# Changing a minibinder against a glutaredoxin domain-containing protein

The target is a glutaredoxin domain-containing protein from Dermanyssoidea: MDKYLLSAAAVSVVSFYIAARFHKKNRVKMAARQVVNDLIAKNALVVFSKTTCPYCQMVYSILVSDIKAEARFVQLDKRKDGPLIQDVLQEMTGSRSVPKVFVRGSFIGTGDDTRALYENGKLVGILAKAGVKMAQESKL

The starting binder: DDYSDDDAAFRSPRERRMMEDWRRARMRRHGLSPEQERRFMRRVRRQPGVGMMGAFKMQDEIIARNQ

The two are predicted to dock like this:
């Protein structure tokens, strides 16, 4: 009899604890989703990136060095909410990988996709149609 | 997996080859000859502490001088 009362009390404490953690996790995830949505809405060209990522450096050389586009690079390895942002990006795009390139709020691809679009001569036109500022027109 | 490693010290051979391939393709896109490409690769090798970003900066300088 007394063992059943102690077991019921222990289950109640664990259930309350789990529910409280669930609500906190949901609030933190919602905040990260809002951060992502604000970034892609407020910037015509956004790249979710990590400073040490080779594919991210390739995308930088394409967008910034060669095309000279105005691009917002979000360095997830320099943010405390970086892993949560990657969770949101996984839900939106199907993977946690970086780089992720967004143009006018739409996901246009990863590093390999960006290189292919650039080498096929399509990338500058996509950026121009989206209103991305470029310091000078790139000729292919 | 298209995972970018947070620990840059452990880059894979595949990633190194991809970056070399891209730098080579980029030099050709900017009209540099195979000889100019070989000179660039030797220059980078002579500066072993330059790193990945440093190599891109050197490449930008060579491209700008050739234009």

All structures and binding outcomes here are a model's predictions, and none is measured in an experiment.

## What happens with proline in place of the binder's Met53 and threonine in place of its Asp60?

This mutant is expected to be a much weaker binder than the starting design, which remains the baseline. Originally Met53 rests against target Gln57 and Asp60 grazes target Ser65; the mutant cannot be placed reliably. Proline may disrupt the binder's third helix, though neither change is tested alone.

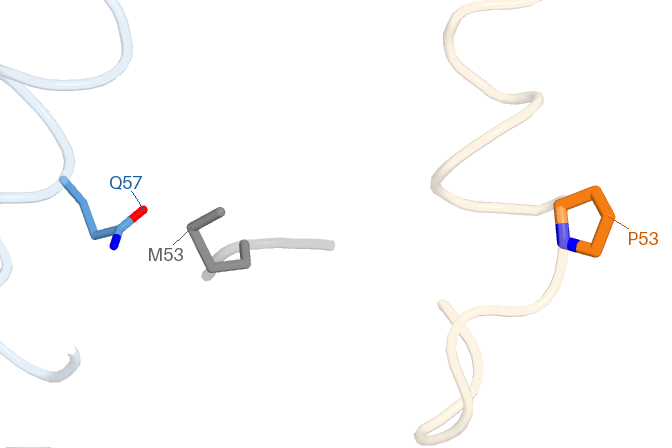
Proline in place of Met53, overlaid on the earlier pose by target Gln57, with the old side chain gray, the new orange and target residues blue. Throughout, dashed lines are the polar contacts of just the one model drawn; the description keeps to bonds found in a majority of the models.

## How about lysine in place of Ala8 and phenylalanine in place of Asp60?

A weaker binder is expected, so the baseline stays. Ala8 lies against target Thr52 and Asp60 skims target Ser65, but the mutant has no dependable binding arrangement. Either larger side chain might be hard to accommodate.

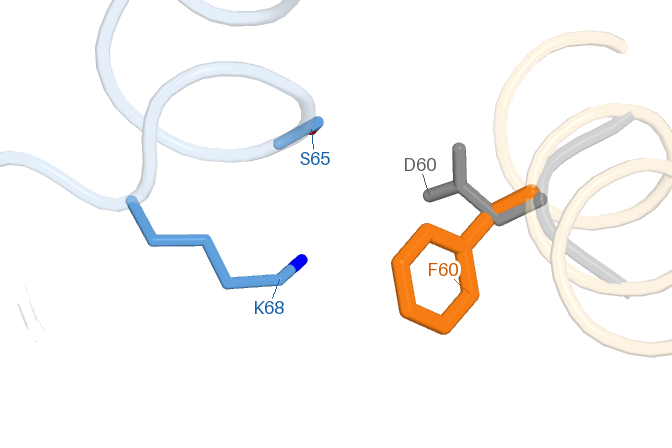
Phenylalanine in place of Asp60, overlaid near target Ser65 and Lys68.

## What comes of glutamate in place of Arg11, histidine in place of Arg26 and glutamate in place of Met53?

The mutant is expected to bind far more weakly. In the baseline, Arg11 meets target Pro54, Met53 meets target Gln57, and Arg26 forms a salt bridge with target Asp66. The new contacts are uncertain, but histidine, shorter and mostly neutral, probably cannot keep that bridge.

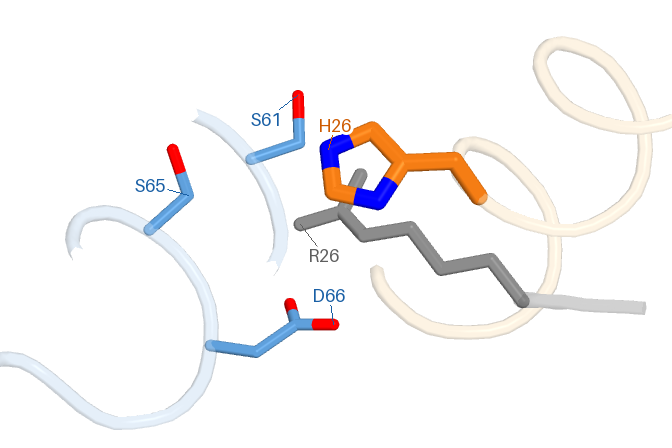
Histidine in place of Arg26, with target Ser61, Ser65 and Asp66.

## What does histidine in place of both Asp6 and Arg26 do?

Predicted binding is much weaker. Asp6 and Arg26 pair with opposite charges on target Lys50 and Asp66, respectively. Losing those attractions could explain why the mutant finds no convincing position.

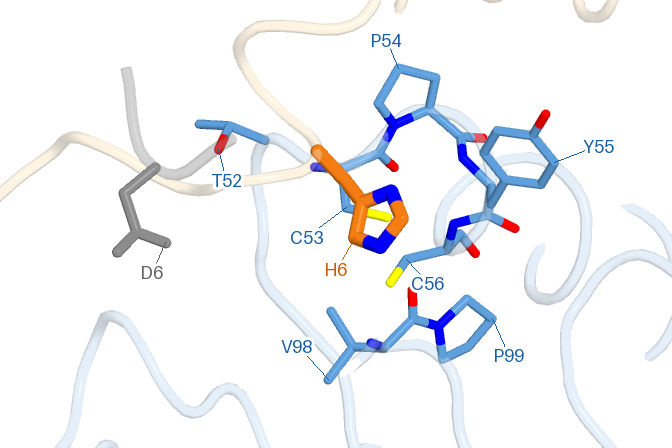
Histidine in place of Asp6, overlaid near target Thr52, Pro54, Tyr55 and Val98.

## And asparagine in place of Asp21, with methionine in place of Phe56?

This is expected to be a weaker binder. Asp21's salt bridge to target Arg115 disappears, and Asn21 makes no lasting contact. Met56 touches target Gln57 and Met58, where Phe56 touches Gln57 and Ser61. The binder shifts, and its Trp22 loses a hydrogen bond to target Ser61, so the cost may lie in the wider rearrangement.

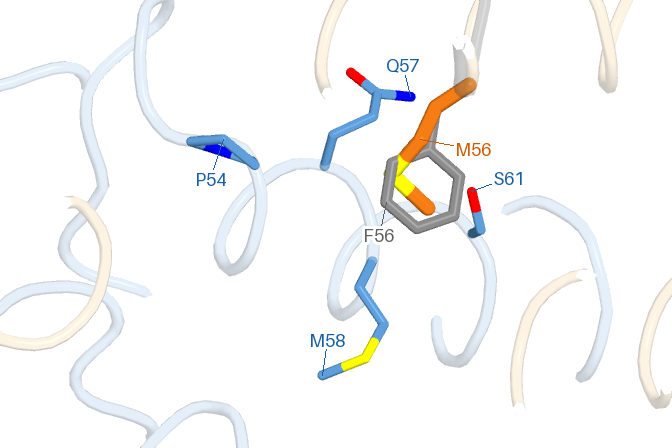
Methionine in place of Phe56, in the new pose near target Gln57, Met58 and Ser61.

## What follows from glutamate in place of Arg26 and lysine in place of Met53?

A far weaker binder is predicted, with no trustworthy placement. Glutamate would face target Asp66 with a like charge where arginine forms a bridge, and lysine brings charge to methionine's contact with target Gln57. Either could hurt.

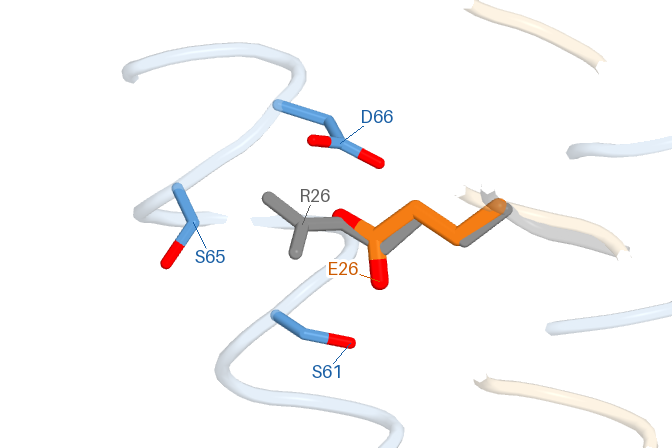
Glutamate in place of Arg26, overlaid near target Ser61, Ser65 and Asp66.

## How does tyrosine in place of Trp22 fare alongside leucine in place of Phe56?

The mutant is expected to be a stronger binder and becomes the baseline. Like tryptophan, Tyr22 lies against target Met58, Ile62 and Arg115 and hydrogen-bonds to target Ser61, though it gives up target Tyr118. Leu56 keeps phenylalanine's partners. Binder Arg26 gains a hydrogen bond to target Ser61, while Met52 loosens from target Gln57. The smaller pair may fit better, but their contributions cannot be separated.

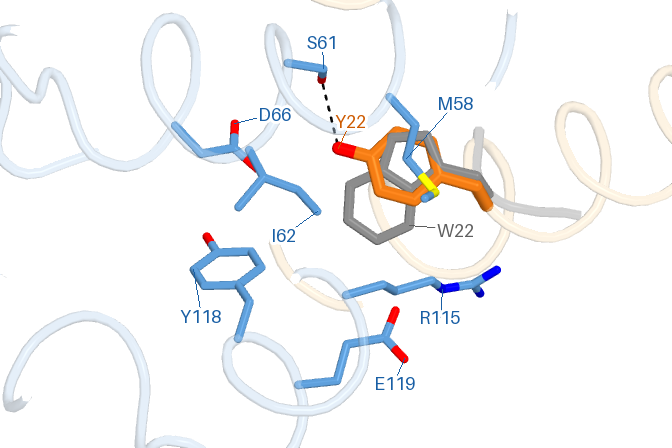
Tyrosine in place of Trp22, with target Met58, Ser61, Ile62 and Arg115.

## What about histidine in place of Tyr3 and threonine in place of Tyr22?

Binding is expected to be much weaker, and no reliable complex emerges. The baseline's Tyr3 leans on target Val98. Threonine is probably too short to cover Tyr22's patch around target Met58 and Ile62, although the loop change may also matter.

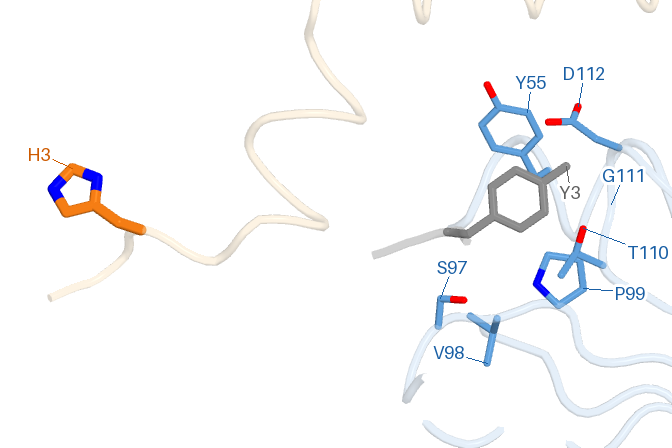
Histidine in place of Tyr3, overlaid near target Tyr55, Val98 and Pro99.

## What results from isoleucine in place of Tyr3, serine in place of Met18 and glutamate in place of Arg29?

The prediction is a far weaker binder. Ile3 loses target Val98, and Ser18 trades methionine's contacts with target Pro54 and Tyr55 for a backbone hydrogen bond to target Arg115. Glu29 still reaches target Tyr118 but sits near target Asp66, which likely repels it. The binder shifts, breaking Tyr22's hydrogen bond to target Ser61.

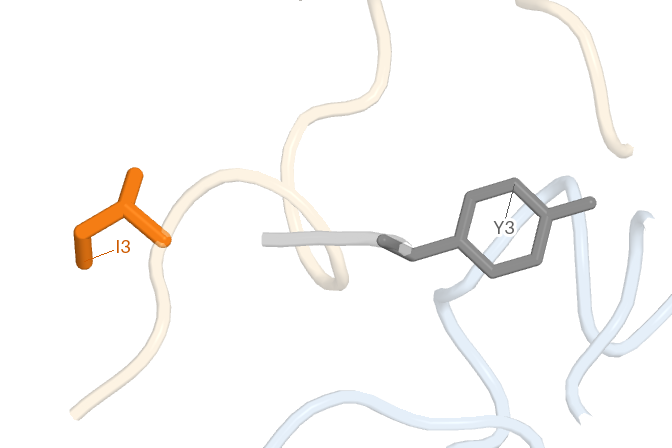
Isoleucine in place of Tyr3, with no target residue near enough to draw.

## What happens with phenylalanine in place of both Tyr3 and Met52?

A stronger binder is expected, and both changes carry forward. The pose shifts, and residue 3 leaves target Val98 to nestle among target Thr51, Cys56, Gln57, Tyr60 and Phe73. Phe52 presses on target Gln57 and Met58, whereas methionine only brushes Gln57. Binder Ser4 gains backbone hydrogen bonds to target Thr51 and Gln57, and Asp7 bonds to target Thr52. A ring without tyrosine's hydroxyl may be easier to bury, but either change could drive the gain.

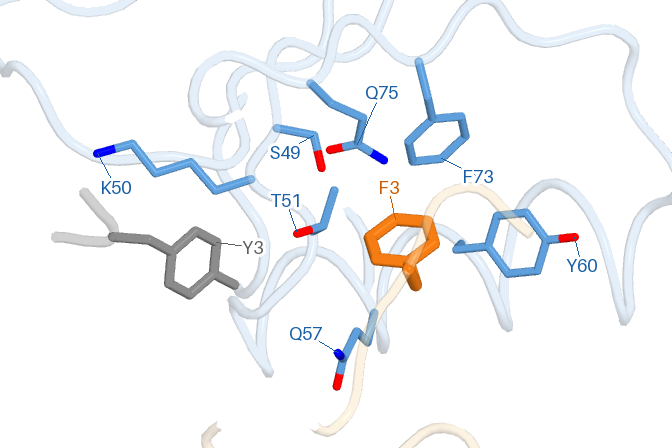
Phenylalanine in place of Tyr3, in the new pose near target Thr51, Gln57, Tyr60 and Phe73.

## How about tyrosine in place of each of Ser4, Asp21 and Asp60?

This mutant is expected to bind much more weakly. In the baseline, Ser4's backbone holds target Thr51 and Gln57, Asp21 pairs with target Arg115, and Asp60 hardly reaches target Ser65. A bulky ring might disturb the closely held loop, but the mutant's placement is too uncertain to tell.

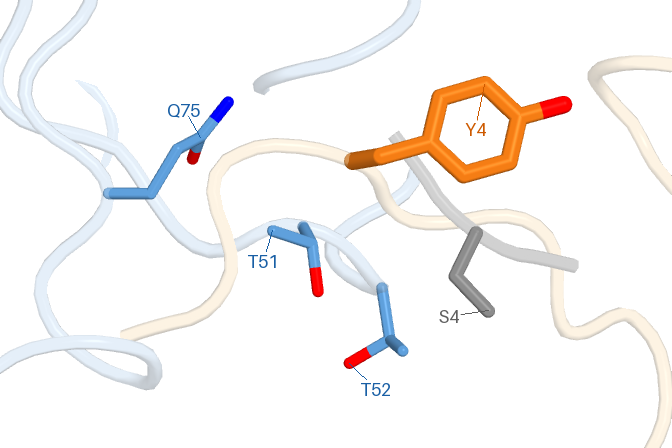
Tyrosine in place of Ser4, overlaid near target Thr51, Thr52 and Gln75.

## What do asparagine in place of Asp7, aspartate in place of Arg11 and proline in place of Leu56 do?

Together they are expected to make a far weaker binder, without a dependable pose. Beforehand, Asp7 and Arg11 hydrogen-bond to target Thr52, and Leu56 touches target Ser61. Aspartate's short reach and reversed charge may unsettle the loop, and proline may distort the third helix.

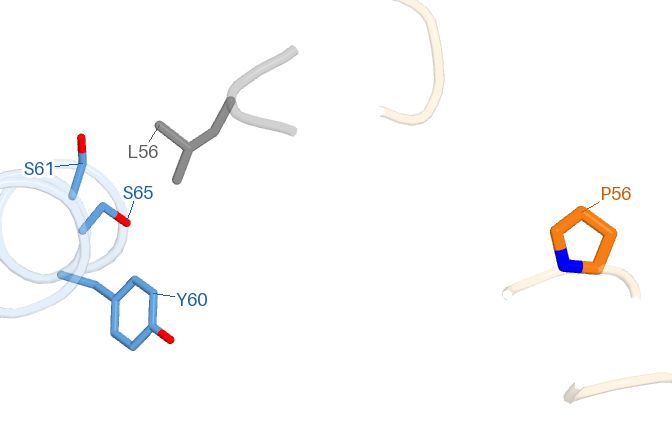
Proline in place of Leu56, overlaid near target Tyr60, Ser61 and Ser65.

## And serine in place of Phe3, with phenylalanine in place of Met19?

Much weaker binding is predicted. Ser3 keeps none of the ring's contacts, the binder moves, and its Ser4 and Arg11 lose their hydrogen bonds to the target. Phe19 extends from target Pro54 to Tyr55 and Met58, apparently without making up for the loosened loop.

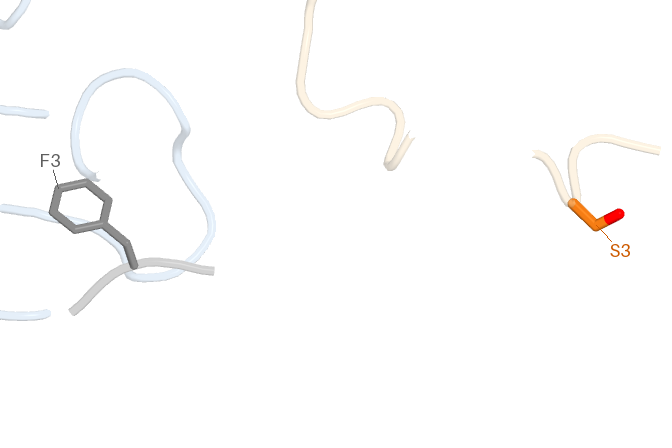
Serine in place of Phe3, with no target residue close enough to show.

## What comes of methionine in place of Arg23, serine in place of Ala25 and glutamine in place of Glu37?

This mutant is expected to be a stronger binder, and all three changes enter the baseline. Ala25 only grazes target Arg115 and Glu119, whereas Ser25 hydrogen-bonds to that glutamate. Elsewhere, Phe3 gains target Gln75, Phe52 gains target Pro54, and Arg29 bonds to target Tyr118's backbone. Positions 23 and 37 make no stable contact before or after, so serine is a plausible but unproven cause.

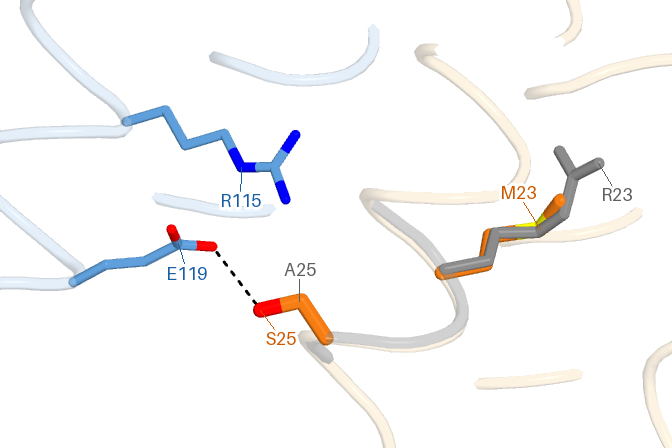
Serine in place of Ala25 and methionine in place of Arg23, with target Arg115 and Glu119.

## How does histidine in place of Asp5 fare with phenylalanine in place of Asp21?

Expected binding is about the same, so the baseline stands. His5 loses a faint contact with target Gln57, and Phe21 merely brushes target Arg115 and Glu119. Asp21's salt bridge to that arginine is gone, suggesting it is dispensable here.

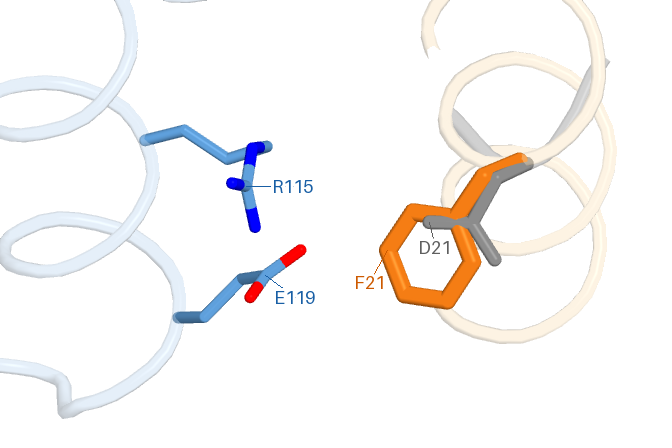
Phenylalanine in place of Asp21, with target Arg115 and Glu119.

## What about phenylalanine in place of Arg11 and leucine in place of Phe52?

The mutant is expected to be a weaker binder and is not kept. Phe11 still touches target Pro54 but lacks arginine's hydrogen bond to target Thr52's backbone. Leu52 keeps target Gln57 and Met58 and adds a backbone hydrogen bond to the former, yet both it and binder Met19 lose target Pro54. Either change may account for the decline.

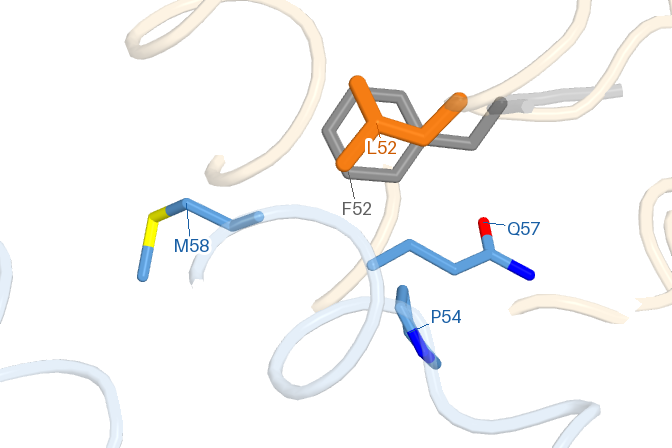
Leucine in place of Phe52, with target Pro54, Gln57 and Met58.

## Which design comes out best?

It carries Phe3, Tyr22, Met23, Ser25, Gln37, Phe52 and Leu56. It has a confidently modelled interface and is expected to be a far stronger binder than the start.

Its sequence: DDFSDDDAAFRSPRERRMMEDYMRSRMRRHGLSPEQQRRFMRRVRRQPGVGFMGALKMQDEIIARNQ

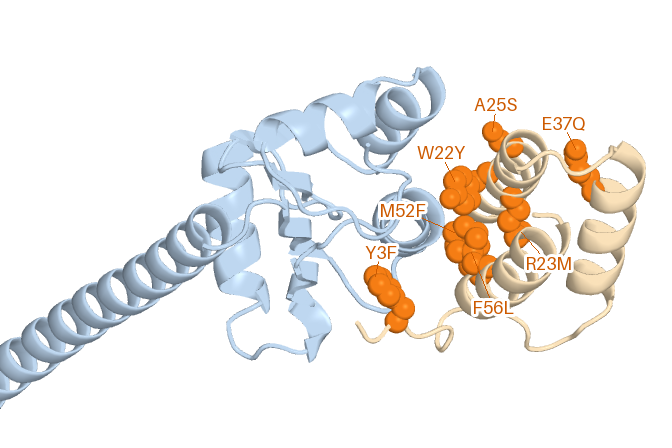
The whole final complex, with the target pale blue, the binder pale orange and side chains that differ from the start as orange spheres.

## What does this target want from a binder?

In the binder's opening loop, the predictions favor a nonpolar ring at position 3 against target Tyr60 and Phe73, with Ser4, Asp7 and Arg11 hydrogen-bonding around target Thr51 and Thr52.

Along the first helix, they favor methionines at 18 and 19 over target Pro54, tyrosine at 22 by target Met58, Ser61 and Ile62, and a small hydrogen-bond donor at 25 for target Glu119. Binder Arg26 and His30 meet target Asp66, and Arg29 holds target Tyr118. In the third helix, hydrophobic Phe52, Met53 and Leu56 surround target Gln57.

The predictions disfavor proline in the third helix, small polar residues at 3, 18 or 22, losing Arg11 or Arg26, and acidic side chains near target Asp66. Because every mutant combines changes, these preferences remain inferences.